# Fitting a minibinder to mycothiol acetyltransferase

The surface of interest on mycothiol acetyltransferase combines a short strand near the N-terminus, a neighbouring helix and several surrounding loops. Our binder has 66 residues, arranged in helices, loops and three strands. All structures here are computed, so read every effect on binding as a prediction rather than a measurement.

Target sequence: MNSAPAPLVRRLAPEDAPALRQLRLDALRETPEAFGSSYEEEHTLTLEDIRGWIAPADDSAMFGVFAGDALAGIIGVARQRKLKMRHKAHVWSVYVAPPWRGRGLARLLMRAAIDHAAAMRGVRTVQLSVTANNAAACQLYASLGFEQYGHEQEALCVNGTLYDELLMALPLPGR

Starting binder: MNAADKPNSIPSEEESELLAELGRRALTDPEFKRRLKEEYGIEIHPLPDGIFSVRFRGHTLYYPAQ

Folding the sequences together gives this model.
């Protein structure tokens, strides 16, 4: 019986850009309705562009879950940039590659992103959107304490198919 | 910003396995937890849903408790 190494979630750094780029593009191809961006928009981004996403910053981070050397999943967390909205952060780019699903890795990534947002002084809530027909993701987010505050009809159009999104938020303890 | 001054690399697979094991023990042993921080600079923080974090050499790493 093979014993797999414990999964590790850590913040991505610029040297992770090649693995991040590949996994992000894989995600955009596999489940385009899960993301606001598209393979067509992102496949021309250079490694330098991707390094910019994960350069050290106070207001944003991306985290990866690693199984050995393999980047198995990703998540982004970013503070809202507009002055009146800086009490809010959002989660984006939640993805676990198919071989790694069913092992609690999305929950581990979410906890890392929430923990990071909670350390941003003045951030009082974390928000996300999720395709309404994605029952597994909706259940995961609800189990972490996210509550729906909205429903956006026809939020995305992918190859002529319209998808609704749920808008969900998690209040954070004050700092 | 000190990306160029990052003398400590991301923990190796062996180091990560050790940190995970030490963290799990520390979740139920407060004296061991204290010693890890004071003697080795390893901080263990329990989180909801059976998860904990380890802060070590400027990195924060997240592990399942089981």
């Amino acid at each position: 019986m093979n014993s797999a190494p414990a999964p590790l979630v850590r913040r991505l750094a610029p040297e992770d850009a090649p693995a991040l780029r590949q996994l992000r593009l894989d995600a955009l191809r596999e489940t385009p309705e899960a993301f606001g961006s598209s393979y067509e928009e992102e496949h021309t981004l250079t490694l330098e562009d991707i390094r910019g996403w994960i350069a050290p910053a106070d207001d944003s981070a991306m985290f990866g879950v690693f199984a050995g050397d393999a980047l198995a999943g990703i998540i982004g967390v970013a503070r809202q940039r507009k002055l009146k909205m800086r009490h809010k952060a959002h989660v984006w780019s939640v993805y676990v590659a198919p071989p790694w699903r069913g092992r609690g890795l999305a929950r581990l990534l979410m906890r890392a992103a929430i923990d990071h947002a909670a350390a941003m002084r003045g951030v009082r809530t974390v928000q996300l959107s999720v395709t309404a027909n994605n029952a597994a993701a909706c259940q995961l987010y609800a189990s972490l304490g996210f509550e729906q505050y909205g429903h956006e009809q026809e939020a995305l159009c992918v190859n002529g198919t319209l998808y609704d999104e749920l808008l969900m938020a998690l209040p954070l303890p004050g700092r | 910003m000190n990306a160029a001054d990052k003398p400590n690399s991301i923990p190796s697979e062996e180091e990560s396995e050790l940190l995970a094991e030490l963290g799990r023990r520390a979740l139920t042993d407060p004296e061991f937890k204290r010693r890890l921080k004071e003697e080795y600079g390893i901080e263990i923080h329990p989180l909801p849903d059976g998860i904990f974090s380890v802060r070590f050499r400027g990195h924060t790493l997240y592990y399942p408790a089981q």

Each variant is built from the running best and compared with it. Substitutions always refer to the binder, and target residues are identified as such.

## The N-terminal loop and the binder's strands

We begin with D5R, which reverses a charge in the binder's N-terminal loop. The starting design has no reliable placement on the target, so Asp5 has no known partners. With D5R, the modelled complex seems about as tightly bound. The placement stays uncertain, and we keep the starting design.

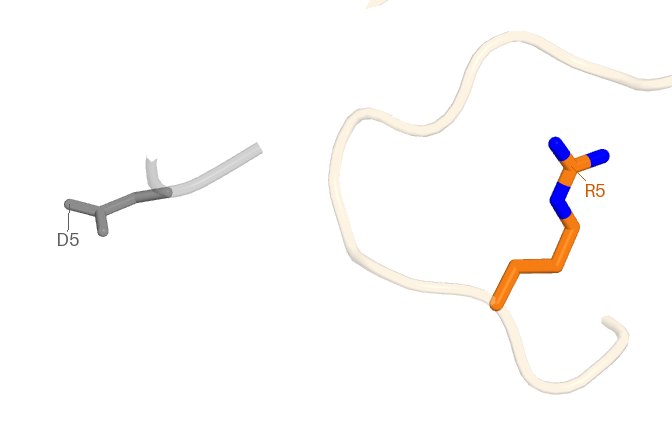
D5R, with the old binder overlaid on the new pose and no target residue near enough to draw; close-ups show old side chains in gray, new ones in orange and target residues in blue. In every panel, a dashed line is a polar contact in that particular model; the text follows the consensus of the predictions, so the two can differ.

L47Y changes a leucine in the first strand, likewise without assignable contacts. Edited this way, the binder is predicted to bind about as strongly. Tyr47 lies against target Arg111 and Asp115 and hydrogen bonds to the aspartate. The pairing is chemically sensible, but it brings no clear gain alone and is not kept.

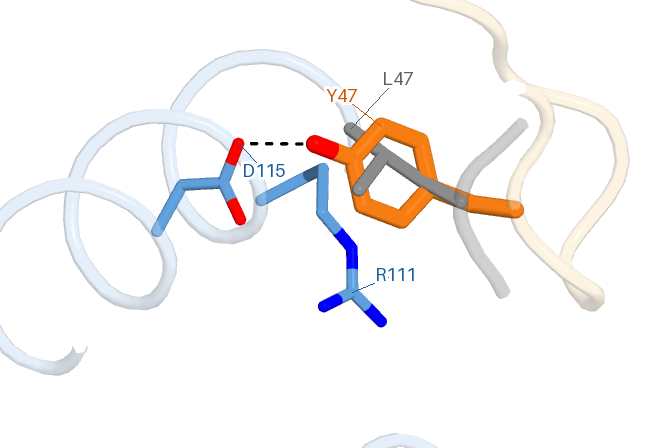
L47Y beside target Arg111 and Asp115.

Next come R24E in the first helix, I51V in the second strand, and L61H and Y62F in the third, all at positions with no established partners. This form is predicted to perform worse than the running best. It has no dependable pose, so contacts cannot explain the decline.

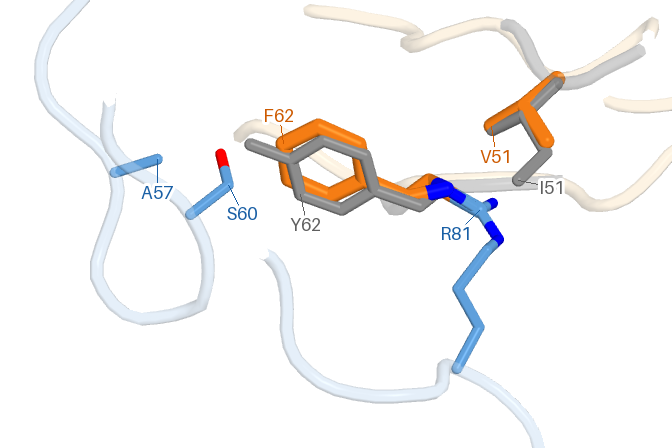
Y62F and I51V near target Ala57, Ser60 and Arg81, with the old binder overlaid on the new pose.

Another variant combines K6F in the loop, E17R in the first helix, L47Y, and H59Q in the third strand, again replacing residues without known contacts. The modelled complex seems more tightly bound, and all four substitutions enter the running best. Phe6 rests on target Pro56, Tyr47 meets target Arg111 and Asp115 as before, and Arg17 and Gln59 make no consistent contact. Since L47Y alone changes little, the gain probably needs at least one of its companions.

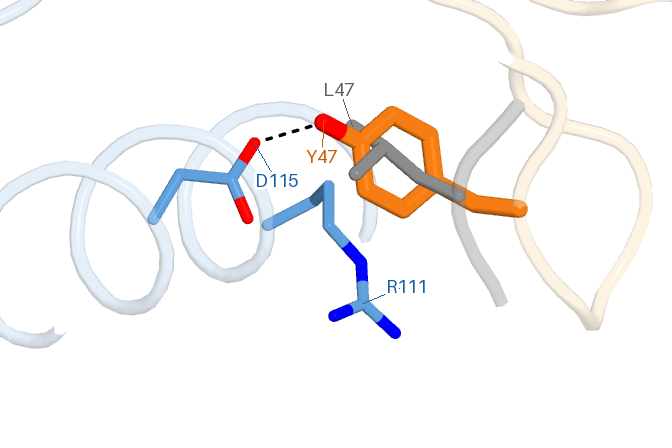
L47Y with target Arg111 and Asp115.

## Around the target's N-terminal strand and Pro56

P11L replaces a loop proline that only grazes target Arg10. The edited binder is expected to bind less strongly, and its placement becomes uncertain. Proline restricts the backbone, so it may help by shaping the loop.

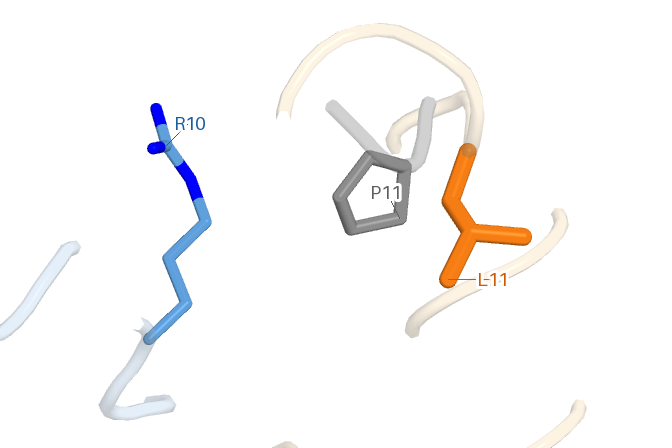
P11L near target Arg10.

Now consider R24N, Y47F, L61R and Y63F together. Arg24 brushes target Ala6, Tyr47 hydrogen bonds to target Asp115, Leu61 lightly touches target Leu8 through Arg10, and Tyr63 lies on target Leu8. This form falls below the running best in the prediction and has no reliable pose. Phe47 lacks the hydroxyl for that hydrogen bond, and Arg61 brings positive charge near a target arginine, but these possible costs cannot be separated.

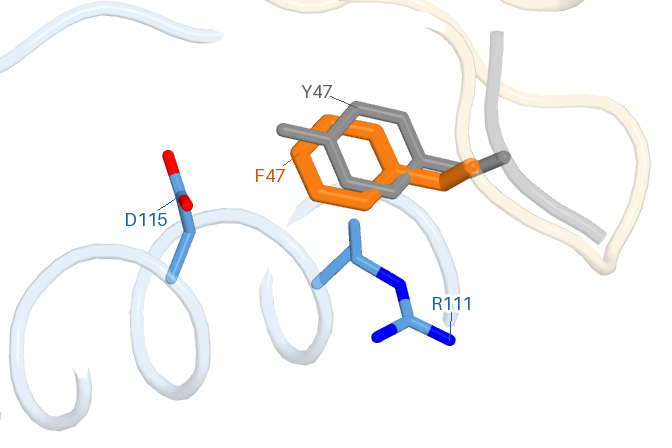
Y47F beside target Arg111 and Asp115.

F6V exchanges the ring resting on target Pro56 for a small branched side chain. The modelled complex seems more loosely bound. Val6 finds no lasting contact, probably because it lacks the reach and flat face with which phenylalanine covers a proline.

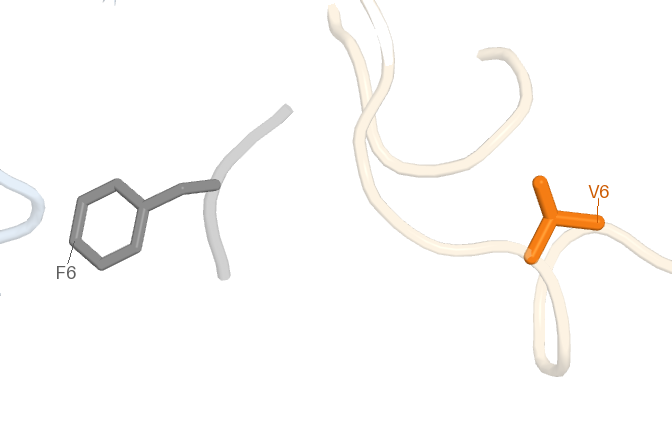
F6V, with the old binder overlaid on the new pose and no target residue near enough to draw.

The next variant carries F6Y, S16L, P64L and A65R. Beforehand, Phe6 contacts target Pro56, Ser16 in the first helix skims target Leu8, Pro64 in the third strand sits against target Pro7 and Leu108, and Ala65 has no regular partner. This binder is predicted to bind far less strongly. No dependable pose remains to show which change is responsible.

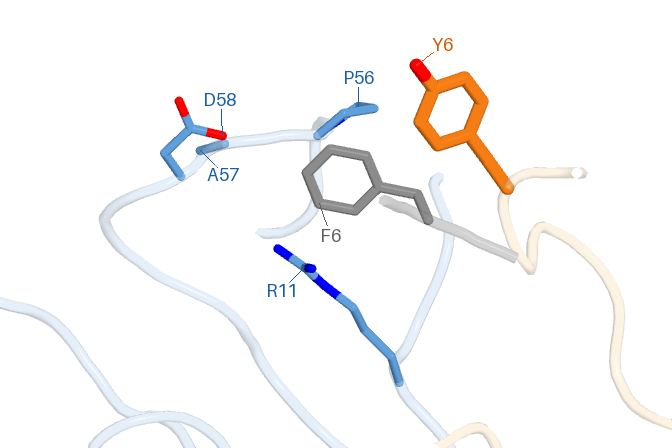
F6Y near target Arg11, Pro56, Ala57 and Asp58, with the variant overlaid on the earlier pose.

## The binder's third strand

T60N alters a residue in slight contact with target Val9 and Arg10. This form is predicted to outperform the running best and takes its place. Asn60 touches the same residues just as lightly, but neighbouring Leu61 now packs against target Leu8. The benefit may be indirect, through a small adjustment of the strand.

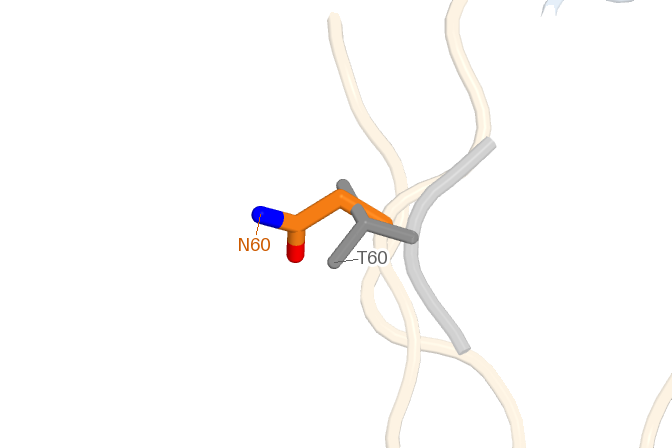
T60N, with no target residue near enough to draw.

Y63V shrinks the aromatic side chain lying on target Leu8. With it, the computed complex seems more loosely bound. Val63 only grazes target Pro7, Leu8 and Leu108. Leu61 also loses its packing on target Leu8, although binder Glu13 gains contact with target Gly68. Covering this leucine appears to take a large side chain at position 63.

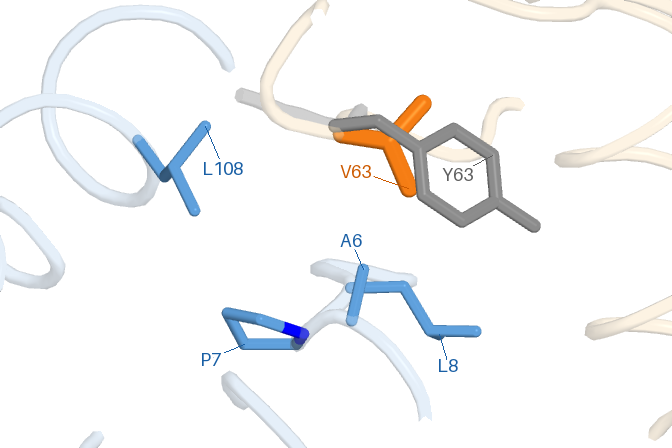
Y63V among target Ala6, Pro7, Leu8 and Leu108.

## The binder's loop and its neighbours along the target's strand

N8Y replaces a loop asparagine that has no consistent target contact. The edited binder is expected to bind more strongly and becomes the running best. Tyr8 both packs against target Arg11 and hydrogen bonds to it, while Phe6 gives up a contact it had acquired with that arginine. Binder Met1, Pro7 and Ile10 gain packing on target Pro14, Pro56 and Glu15, respectively. Tyrosine offers arginine both a flat face and a polar group, which may settle the whole loop.

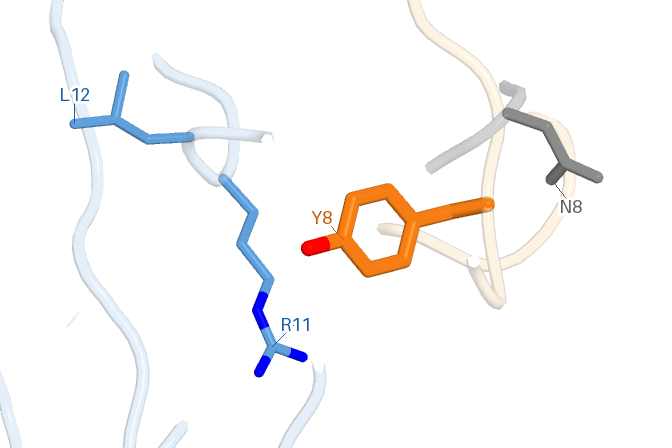
N8Y beside target Arg11 and Leu12, with the old binder overlaid on the new pose.

I10T puts a smaller, polar residue where isoleucine lies against target Arg10 and Glu15. Its predicted performance is worse than that of the running best. Thr10 keeps the arginine contact but loses the glutamate. Charged side chains have nonpolar stems, and isoleucine seems better shaped to span these two.

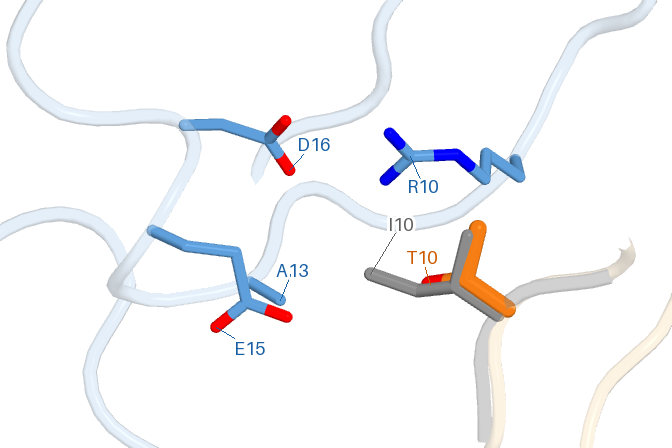
I10T near target Arg10, Ala13, Glu15 and Asp16.

We next apply F6M, S16D, N60H and P64Q. Phe6 now covers target Ala13, Pro14 and Pro56, while Ser16 and Asn60 brush target Leu8 and Val9, respectively. Pro64 contacts target Pro7 and Leu108. The modelled complex seems much more loosely bound, with no reliable placement. Losing an aromatic ring and putting polar groups beside leucines could both contribute, though neither is tested alone here.

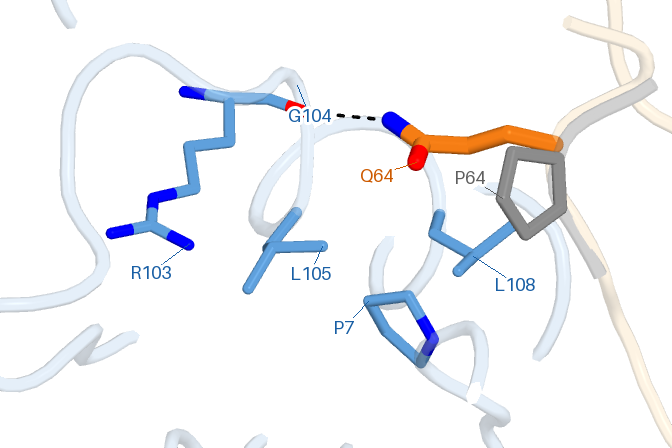
P64Q near target Pro7, Arg103, Gly104, Leu105 and Leu108.

Another combination is I10P, S16L, L61E and P64A. Ile10 spans target Arg10 and Glu15, Ser16 grazes target Leu8, Leu61 packs on it, and Pro64 meets target Pro7 and Leu108. Predicted binding is far weaker, and the pose is uncertain. Glutamate is a poor chemical match for the target leucine, and proline may distort the loop, but the cause remains unresolved.

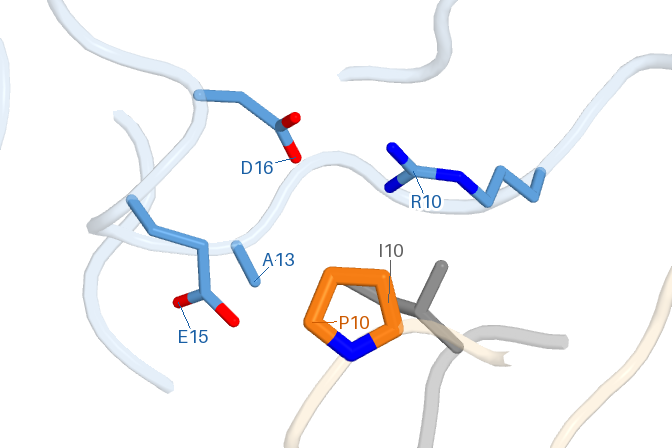
I10P near target Arg10, Ala13, Glu15 and Asp16.

Now take F6M, I10Q, R17L and Y62F. Phe6 and Ile10 hold the loop contacts just described, and Arg17 has no steady partner. Tyr62 makes a backbone hydrogen bond with target Val9, nestles among target Val9, Leu108, Arg111, Ala112 and Asp115, and hydrogen bonds to that aspartate. This form is predicted to perform far worse than the running best and has no dependable pose. Removing the Tyr62 hydroxyl is one plausible cost, but the loop changes could matter as much.

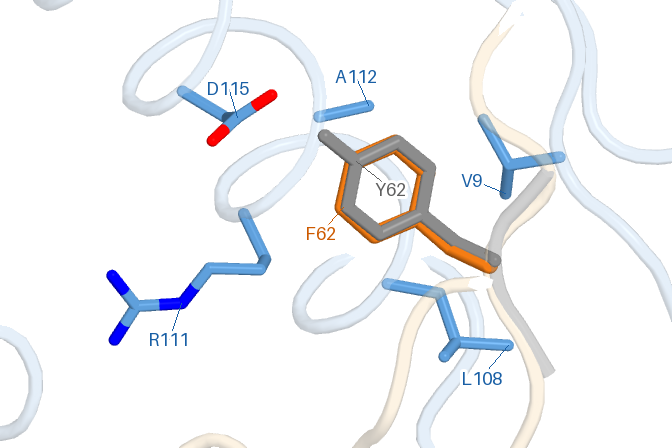
Y62F among target Val9, Leu108, Arg111, Ala112 and Asp115.

I10L keeps the size and nonpolar character of the residue on target Arg10 and Glu15, while moving its branch point. The computed complex seems more loosely bound. Leu10 retains only the arginine contact, and the hydrogen bonds from Tyr8 to target Arg11 and from Gln59 to that residue's backbone both disappear. Taken with I10T, this suggests that the position needs isoleucine's particular combination of size and shape.

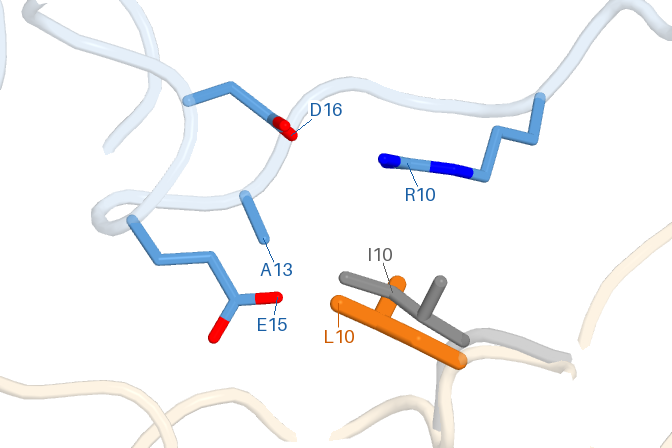
I10L near target Arg10, Ala13, Glu15 and Asp16.

## The target's helix around Leu108

I51M changes a second-strand residue that sits against target Arg107, Leu108 and Arg111. The edited binder is expected to bind far less strongly, and it cannot be placed reliably. Compact, branched isoleucine favors a strand conformation, whereas longer, flexible methionine may fit this patch poorly. I51V appears only in a mixed variant, so it says little about the best size.

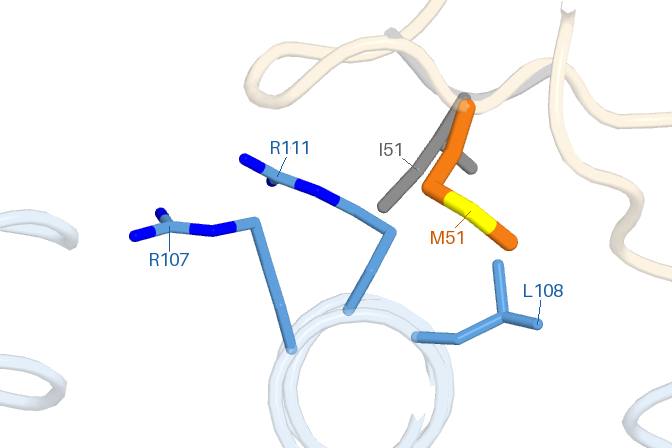
I51M near target Arg107, Leu108 and Arg111, with the variant overlaid on the earlier pose.

P64L, on its own, replaces the proline touching target Pro7 and Leu108. This form is predicted to beat the running best and is kept. Leu64 packs on target Leu108 alone, and Phe6 regains contact with target Arg11. Leucine may suit both the strand and its nonpolar neighbour better than proline does. The same substitution belongs to an earlier, much poorer combination, a reminder that a group's outcome need not describe each member.

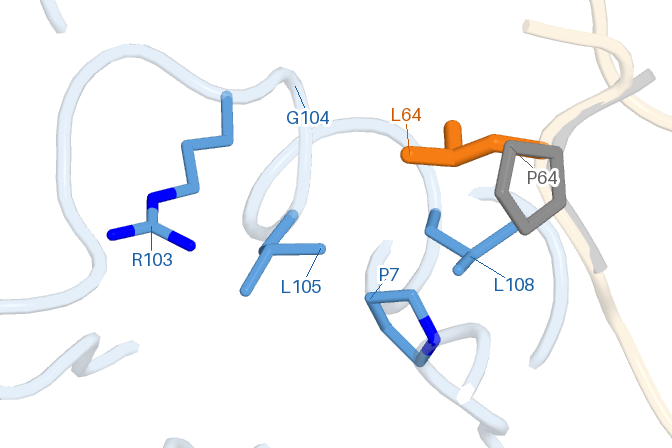
P64L near target Pro7, Arg103, Gly104, Leu105 and Leu108.

## The interface as a whole

The overall best design carries K6F, N8Y, E17R, L47Y, H59Q, T60N and P64L. It has a well-defined modelled interface and is predicted to bind far better than the starting design.

Final binder: MNAADFPYSIPSEEESRLLAELGRRALTDPEFKRRLKEEYGIEIHPYPDGIFSVRFRGQNLYYLAQ

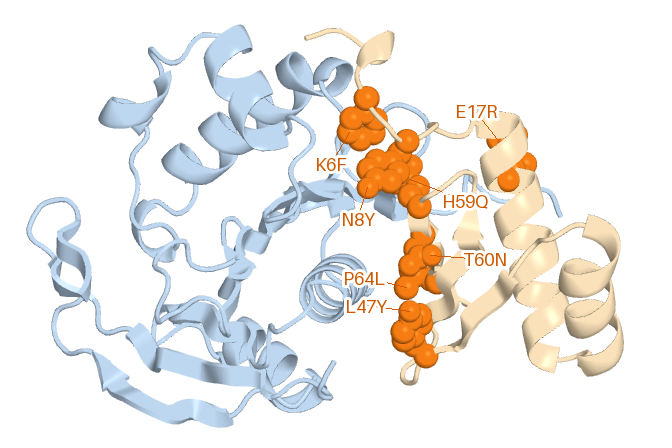
The final complex, with the target in pale blue, the binder in pale orange and side chains that differ from the start as orange spheres.

At the centre, the predictions favor a binder strand that pairs with target Val9 through the backbone of Tyr62. Tyrosines at 47 and 62 pack against the target's helix and hydrogen bond to its Asp115, although neither hydroxyl is tested alone. Nonpolar side chains cover the target's leucines: Ile51 and Leu64 on Leu108, and Leu61 and the bulky Tyr63 on Leu8. Binder Asp49 adds a salt bridge to target Arg107, and Gln59 hydrogen bonds to the backbone of target Arg11.

In the loop, the predictions favor phenylalanine at 6 over target Pro14 and Pro56, tyrosine at 8 against target Arg11, and isoleucine at 10 across target Arg10 and Glu15. Pro11 and Asn60 are also preferred, perhaps for their effects on conformation.

The models argue against shrinking positions 6 or 63 to valine, replacing Pro11 with leucine, or treating Ile10 and Ile51 as interchangeable with other nonpolar residues of similar size.